Interviewer: How does a small protein cover exposed hydrophobic side chains while also satisfying the amides and charges among them? That is the problem posed by this site, spread over helices and strands of an HU family DNA-binding protein from Bacteroidales.

The target sequence is: MTPLQEITYNIVKELQDKRAAEHREPVNVSMLDIQRAMNELVKTALNGLVEDGTMSWFSSLNGIPLFKIQKPIK

The starting minibinder, 77 residues long, is: NPEEEEKKEDFGKYYDDEEFWFLVTNGVFMVLDGVDLEEAKRIVRQMAESMGMSPETIEAILNIIENLAEVIREAQQ

Predicted structure:
């Protein structure tokens, strides 16, 4: 499986399991659900990299977030 | 990182821009799957331009794709 296939599978599985635990009717996961979950993974990764000092960020005048690698990767 | 300063307000504001993050996510995951970084950036730029995004927004998207993909790729080996 490619990395994207594995990520997609895990997203669907997590959402299905959550819905089953809440006794929701169709546990089926929509394309929009997958897209939103993927966006949250990227945001979570960026936040973690900022918190551990790997990256820094600031906002432009237009409110656009700008990220820069700082260095404790090595 | 002794006095790490957190600036969460503005990042959280862009948290809601689904088109912005959709494009970032697309580019990062293409690179993660083995698509050449230059090709992934070209595809995402074309998509962003067709959506009418500003050059500044497009450059921000491409920079995140490049930086995050490099970090992830190195971590995976």
């Amino acid at each position: 499986m490619t990395p994207l296939q594995e990520i997609t599978y895990n997203i669907v599985k997590e959402l299905q399991d959550k819905r089953a635990a809440e006794h929701r009717e169709p546990v089926n996961v929509s394309m929009l659900d997958i897209q939103r979950a993927m966006n949250e993974l990227v945001k979570t990764a960026l936040n973690g990299l900022v918190e551990d000092g790997t990256m820094s960020w600031f906002s432009s005048l237009n409110g656009i977030p700008l990220f820069k690698i700082q260095k404790p990767i090595k | 990182n002794p006095e790490e300063e957190e600036k969460k307000e503005d990042f959280g504001k862009y948290y809601d821009d689904e088109e912005f993050w959709f494009l970032v996510t697309n580019g990062v995951f293409m690179v993660l799957d083995g698509v050449d970084l230059e090709e992934a950036k070209r595809i995402v730029r074309q998509m962003a331009e067709s959506m009418g995004m500003s050059p500044e927004t497009i450059e921000a998207i491409l920079n995140i794709i490049e930086n995050l993909a490099e970090v992830i790729r190195e971590a995976q080996q």

Designer: Every structure and outcome here is computed, not measured. Each design adds replacements to the incumbent, the best design so far, and they carry forward only if the calculation favors them.

Interviewer: What happens with F22N+E56D+N67V?

Designer: Binder Phe22 starts against target Gln35, Glu56 hydrogen-bonds to target Asn62, and Asn67 rests on target Ile69. Predicted binding is stronger, making this the incumbent. Asn22 adds a hydrogen bond to target Asn39, Asp56 keeps its bond and reaches target Ile64, and Val67 meets target Met55, Phe67 and Ile69. An amide beside amides and a valine on a greasy patch both make sense, though their contributions cannot be separated here.

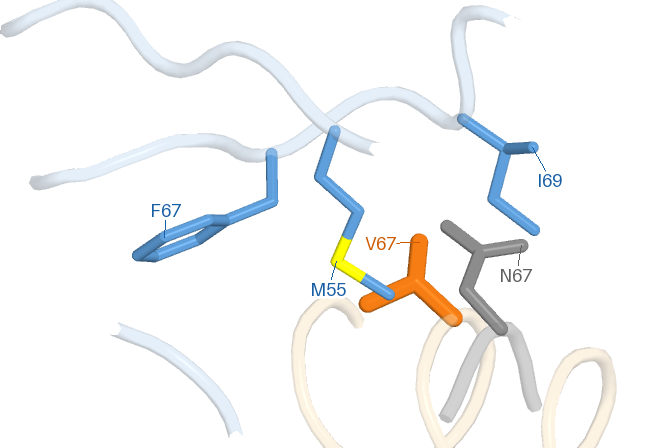
N67V, with the old side chain gray, the new one orange, and target Met55, Phe67 and Ile69 blue. Throughout, dashed lines are the polar contacts of just the one model drawn; a bond that most other predictions lack is treated as absent in the text.

Interviewer: And I64M+A75P+Q77N?

Designer: Binder Ile64 sits on target Leu46 and Phe67, Ala75 grazes target Ile73, and Gln77 has no lasting partner. The calculation disfavors this design. Met64 trades target Leu46 for Pro65. That shift may be costly, as may putting proline in a helix.

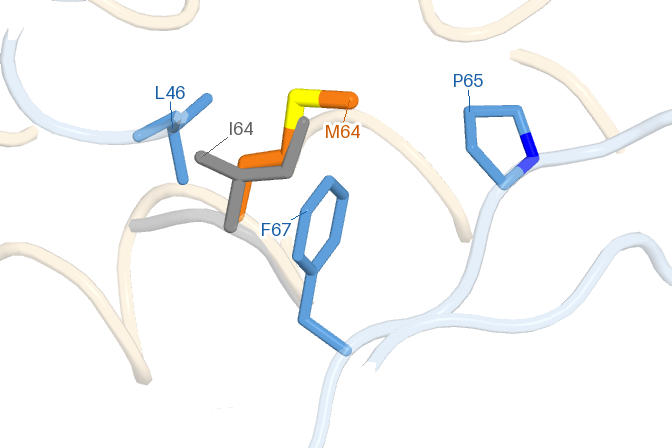
I64M beside target Leu46, Pro65 and Phe67.

Interviewer: What about Y15L+N22F+Q46A?

Designer: Binder Tyr15 holds target Lys43 through packing and a backbone hydrogen bond, Asn22 engages target Gln35 and Asn39, and Gln46 is off the interface. Predicted binding is weaker. Leu15 preserves both interactions, but Phe22 cannot make the bond to target Asn39, which is one plausible cause.

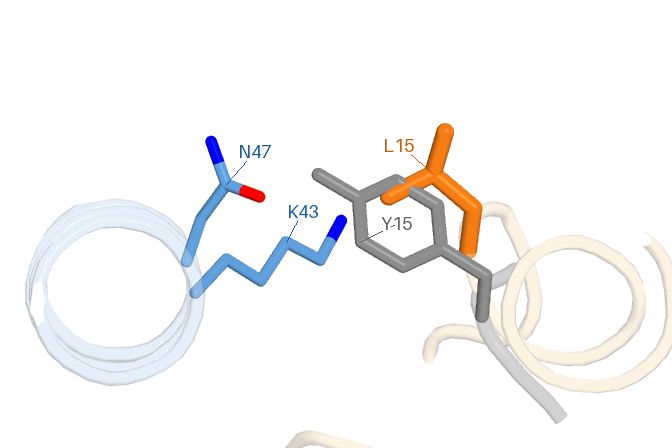
Y15L near target Lys43 and Asn47.

Interviewer: How does K13G+L68N fare?

Designer: Binder Lys13 hydrogen-bonds to the backbone of target Asn62, and Leu68 leans on target Leu46. The prediction is essentially unchanged, so the incumbent stays. Gly13 loses the bond and Asn68 only skims target Leu46 and Met55, suggesting neither old contact is indispensable.

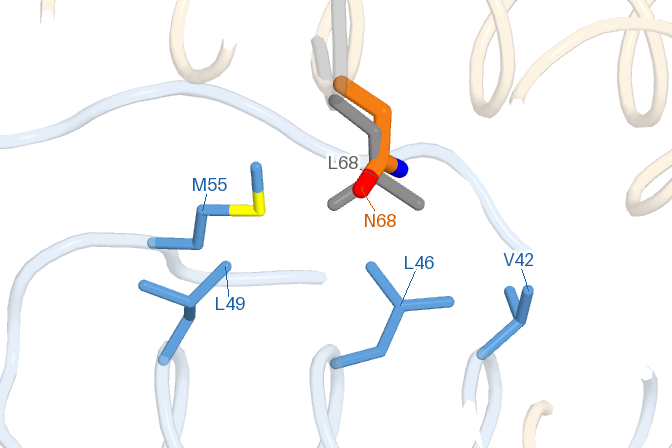
L68N with target Val42, Leu46, Leu49 and Met55.

Interviewer: What does E4L do?

Designer: Binder Glu4 lies in the opening loop without a regular partner. The calculation has no preference. Leu4 merely brushes target Phe58, perhaps burying too little surface to matter.

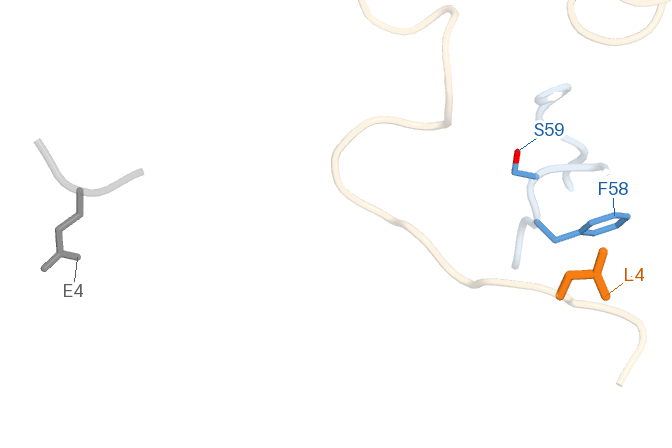
E4L near target Phe58 and Ser59, with the old binder overlaid on the new pose.

Interviewer: And E9G+K13E?

Designer: Binder Glu9 hydrogen-bonds to target Asn47 and Trp57 and touches target Val50, while Lys13 bonds to target Asn62. Predicted binding holds level. Gly9 retains only glancing contacts and Glu13 has no steady one. Gains elsewhere, including binder Phe11 against target Lys43, may compensate.

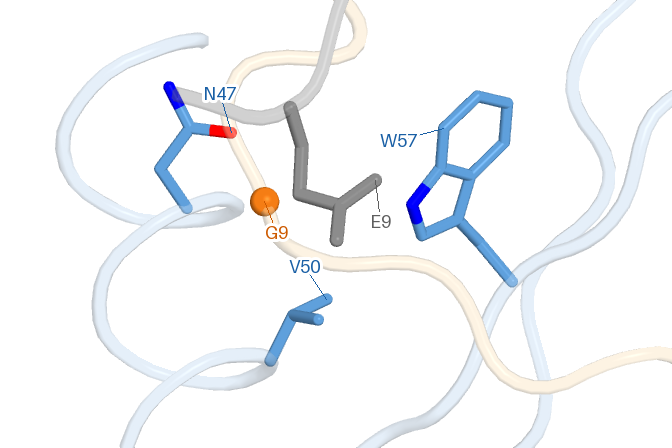
E9G beside target Asn47, Val50 and Trp57.

Interviewer: What comes of Y14I+Y15F?

Designer: Binder Tyr14 covers target Ile64 and Pro65, and Tyr15 lies against target Lys43. This design roughly ties with the incumbent. Ile14 moves to target Trp57, while Phe15 takes up target Gly63, Ile64 and Pro65. The loop apparently can supply that patch with a ring from either position.

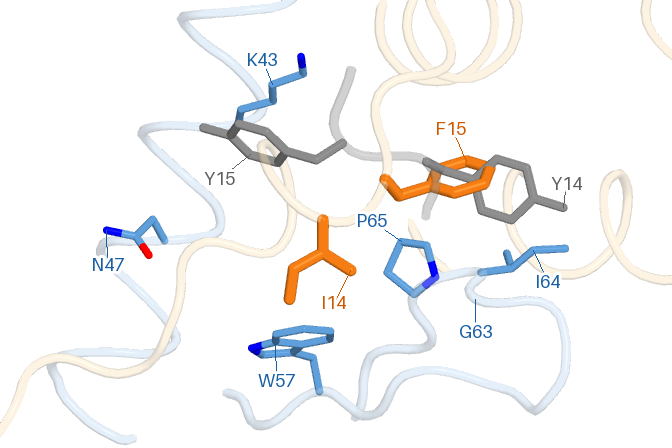
Y14I+Y15F among target Lys43, Asn47, Trp57, Gly63, Ile64 and Pro65.

Interviewer: What about D56N?

Designer: Binder Asp56 hydrogen-bonds to target Asn62 and touches target Ile64. The calculation is indifferent. Asn56 keeps the packing without the bond, so neither that bond nor the negative charge seems essential.

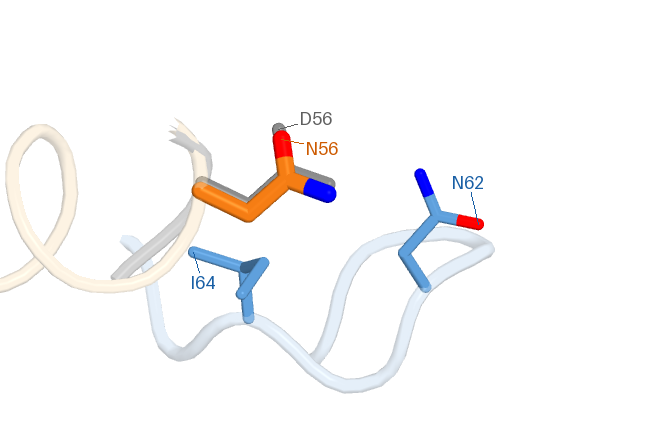
D56N beside target Asn62 and Ile64.

Interviewer: How about A60W+I64Y?

Designer: Binder Ala60 lightly touches target Ile64 and Pro65, while the binder's own Ile64 rests on target Leu46 and Phe67. Predicted binding is far weaker. No reliable arrangement of the complex emerges, so new contacts cannot be described. Two large rings a helical turn apart probably overcrowd this face, though either might be enough.

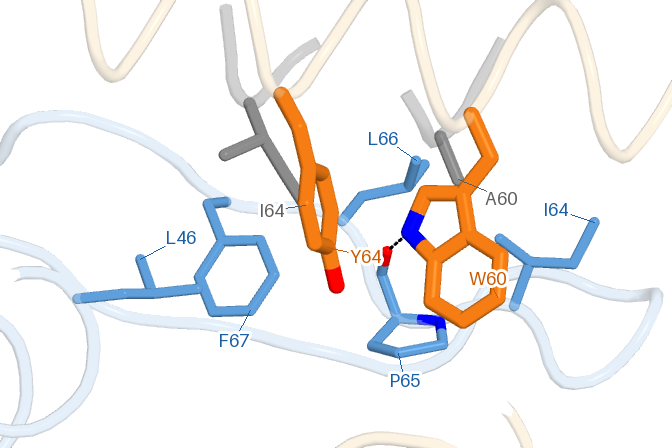
A60W+I64Y with target Leu46, Ile64, Pro65, Leu66 and Phe67.

Interviewer: And N22Y+T25I?

Designer: Binder Asn22 and Thr25 both hydrogen-bond to target Asn39. The former also touches target Gln35, the latter target Met38 and Val42. The calculation strongly disfavors the pair and cannot place the binder with confidence. Isoleucine lacks threonine's hydroxyl and tyrosine is much larger than asparagine, so lost polar pairing and crowding are both suspects.

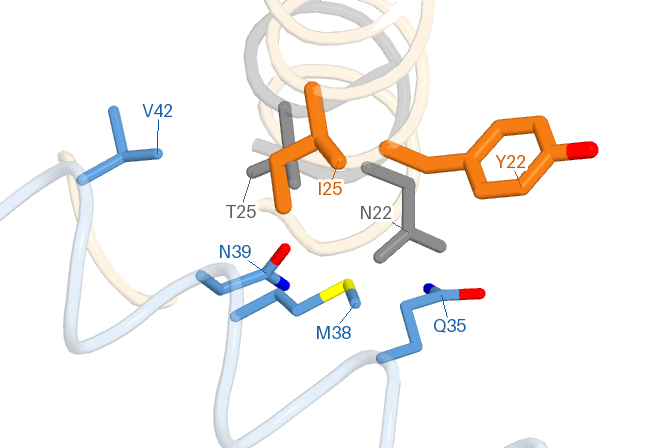
N22Y+T25I with target Gln35, Met38, Asn39 and Val42.

Interviewer: What happens with G12I?

Designer: Binder Gly12 just grazes target Trp57. This replacement is favored and joins the incumbent. Ile12 itself only brushes target Lys43 and Asn47, but binder Tyr15 takes over from Tyr14 on target Ile64 and Pro65. Direct contacts explain little here; a residue less flexible than glycine may help settle the loop.

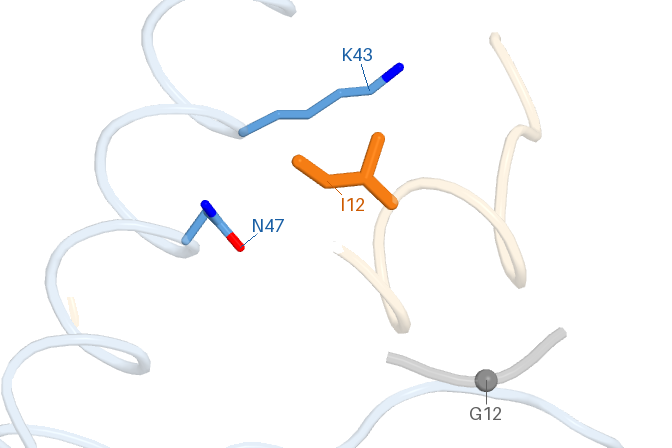
G12I near target Lys43 and Asn47, with the old binder overlaid on the new pose.

Interviewer: Where does Y15F+N22F land?

Designer: Binder Tyr15 now covers target Gly63, Ile64 and Pro65, and Asn22 still engages target Gln35 and Asn39. Predicted binding weakens. Phe15 keeps only target Pro65, and Phe22 only target Gln35. Every design returning a ring to position 22 has lost ground, which points toward the asparagine's hydrogen bond, although none isolates it.

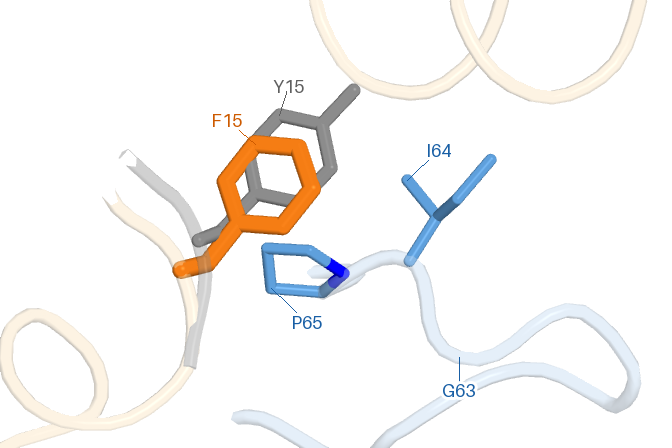
Y15F beside target Gly63, Ile64 and Pro65.

Interviewer: What about E18I?

Designer: Binder Glu18, on the first helix, lies against target Arg36 and forms a salt bridge with it. The replacement is disfavored by the calculation. Ile18 makes only faint contact with target Leu32, Arg36 and Asn39. The likely cost is the charge pairing, which a hydrocarbon cannot supply.

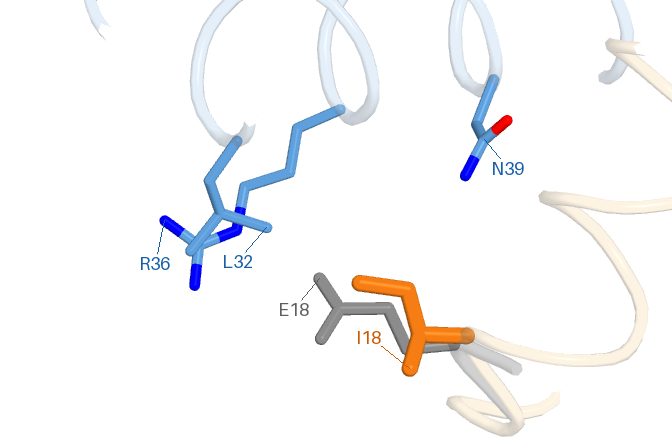
E18I near target Leu32, Arg36 and Asn39.

Interviewer: And I12L?

Designer: Binder Ile12 skims target Lys43 and Asn47. Predicted binding is about the same, so isoleucine stays. Leu12 sits more fully on target Lys43 without benefit, consistent with this position mattering more for loop shape than for packing.

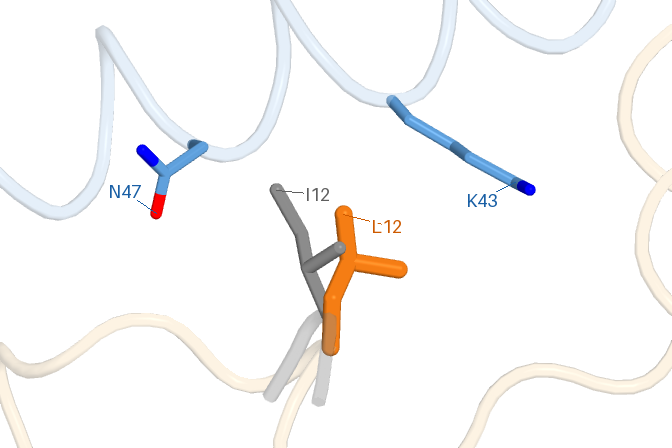
I12L beside target Lys43 and Asn47.

Interviewer: How does E4L+V24A fare?

Designer: Binder Glu4 still has no regular partner, and Val24 grazes target Val42. The calculation favors the pair, and both carry forward. Leu4 settles on target Phe58, Ala24 has no lasting contact, and binder Lys7 gains packing and a backbone hydrogen bond with target Trp57. E4L alone was neutral earlier, so the gain may come from the smaller residue at 24, or from Leu4 acting with it or with Ile12.

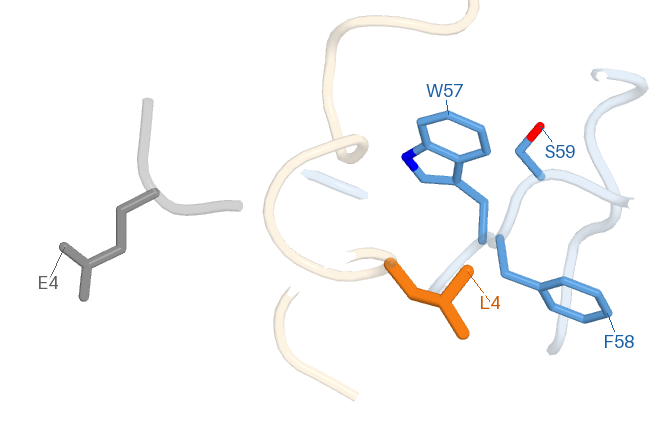
E4L near target Trp57, Phe58 and Ser59, with the old binder overlaid on the new pose.

Interviewer: What of K7Q+F11P+T57M?

Designer: Binder Lys7 holds target Trp57, Phe11 nestles among target Leu46, Asn47, Trp57 and Phe67, and Thr57 brushes target Ile64. The prediction hardly moves, and the incumbent stays. Gln7 lets go, Pro11 keeps only target Trp57, and Met57 remains marginal. The contacts do not explain why these losses are tolerated.

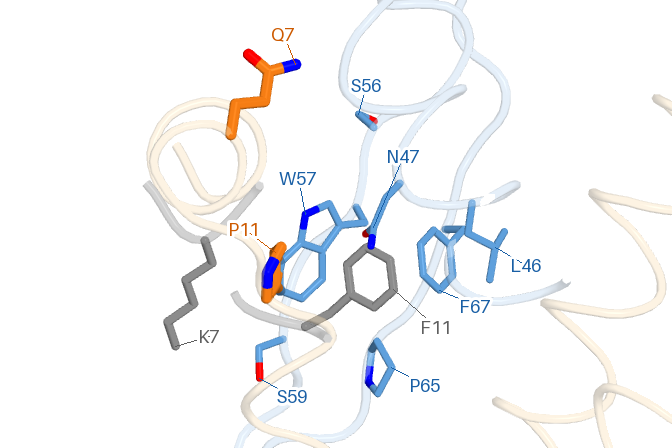
K7Q+F11P among target Leu46, Asn47, Ser56, Trp57, Ser59, Pro65 and Phe67.

Interviewer: And E3F+A60G?

Designer: Binder Glu3 makes no persistent contact, while Ala60 now rests on target Ile64. Predicted binding is stronger, giving a new incumbent. Phe3 lies across target Ser60 and Leu61, and Gly60 lightly meets target Ile64, Pro65 and Leu66. The ring may bury extra surface, or glycine may ease a tight approach; neither is tested alone.

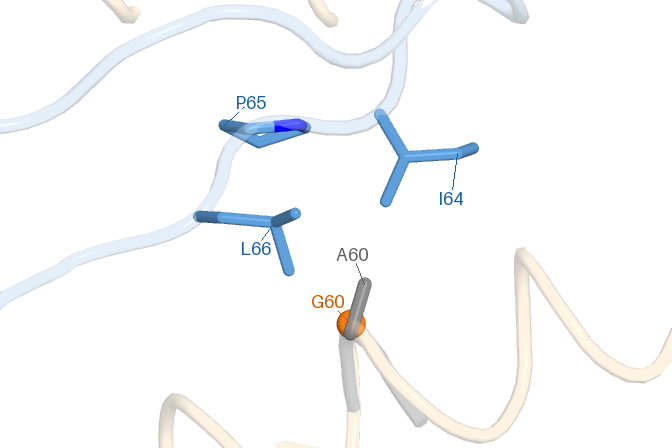
A60G beside target Ile64, Pro65 and Leu66.

Interviewer: What does F11P+T57M do?

Designer: Binder Phe11 touches target Lys43, Leu46, Asn47, Trp57 and Phe67, and Thr57 skims target Ile64. The calculation rates the design about level with the incumbent. Pro11 again keeps only target Trp57, while Met57 presses on target Ile64. Proline's rigidity might offset the lost packing, but that is conjecture.

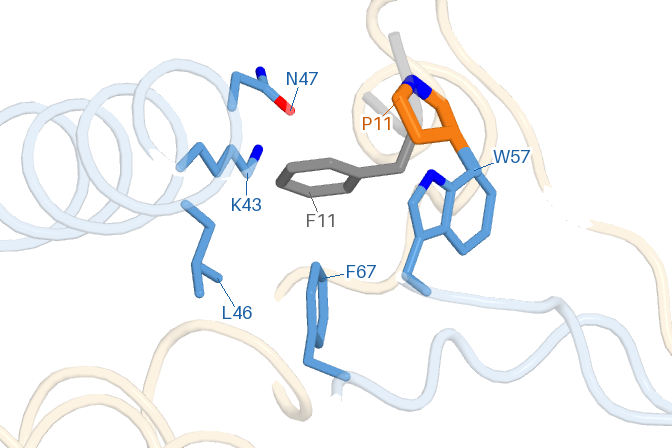
F11P among target Lys43, Leu46, Asn47, Trp57 and Phe67.

Interviewer: Which design is best overall?

Designer: The one carrying E3F+E4L+G12I+F22N+V24A+E56D+A60G+N67V. Its predicted binding is far stronger than that of the starting design, and its interface is modelled with confidence.

Its sequence is: NPFLEEKKEDFIKYYDDEEFWNLATNGVFMVLDGVDLEEAKRIVRQMAESMGMSPDTIEGILNIIEVLAEVIREAQQ

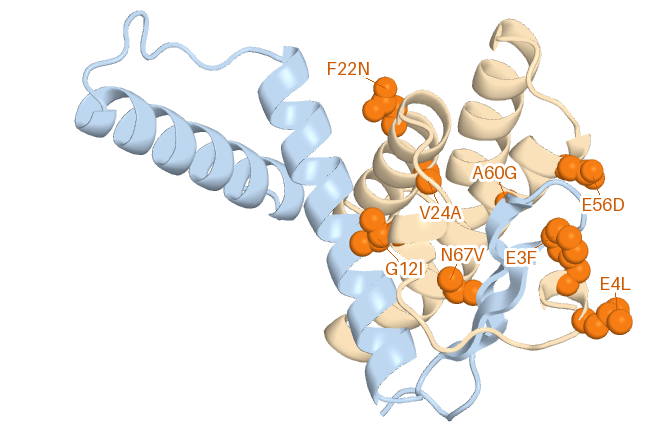
The whole final complex, with the target pale blue, the binder pale orange, and side chains that differ from the start as orange spheres.

Interviewer: So what does this target want from a binder?

Designer: On the binder's first helix, the predictions favor an acid at 18 facing target Arg36 and, less certainly, small hydrogen-bonding residues at 22 and 25 facing target Asn39. Binder Trp21 covers target Val42 and Leu46, and Phe29 covers target Leu4, Ile7 and Met38, though neither is varied.

On the third helix, the favored designs have branched hydrophobic residues at 64 and 67 against target Leu46, Met55, Phe67 and Ile69, with something tiny at 60. In the opening loop, they have hydrophobic residues at 3 and 4 near the target's strands, isoleucine at 12, where leucine does about as well, and a ring at 14 or 15 over target Pro65. Several other loop contacts appear exchangeable.

The predictions argue against removing the salt bridge and, on the evidence of combined replacements, against large rings at 60 and 64, methionine at 64 with a helical proline at 75, and bulky substitutes for the polar partners of target Asn39.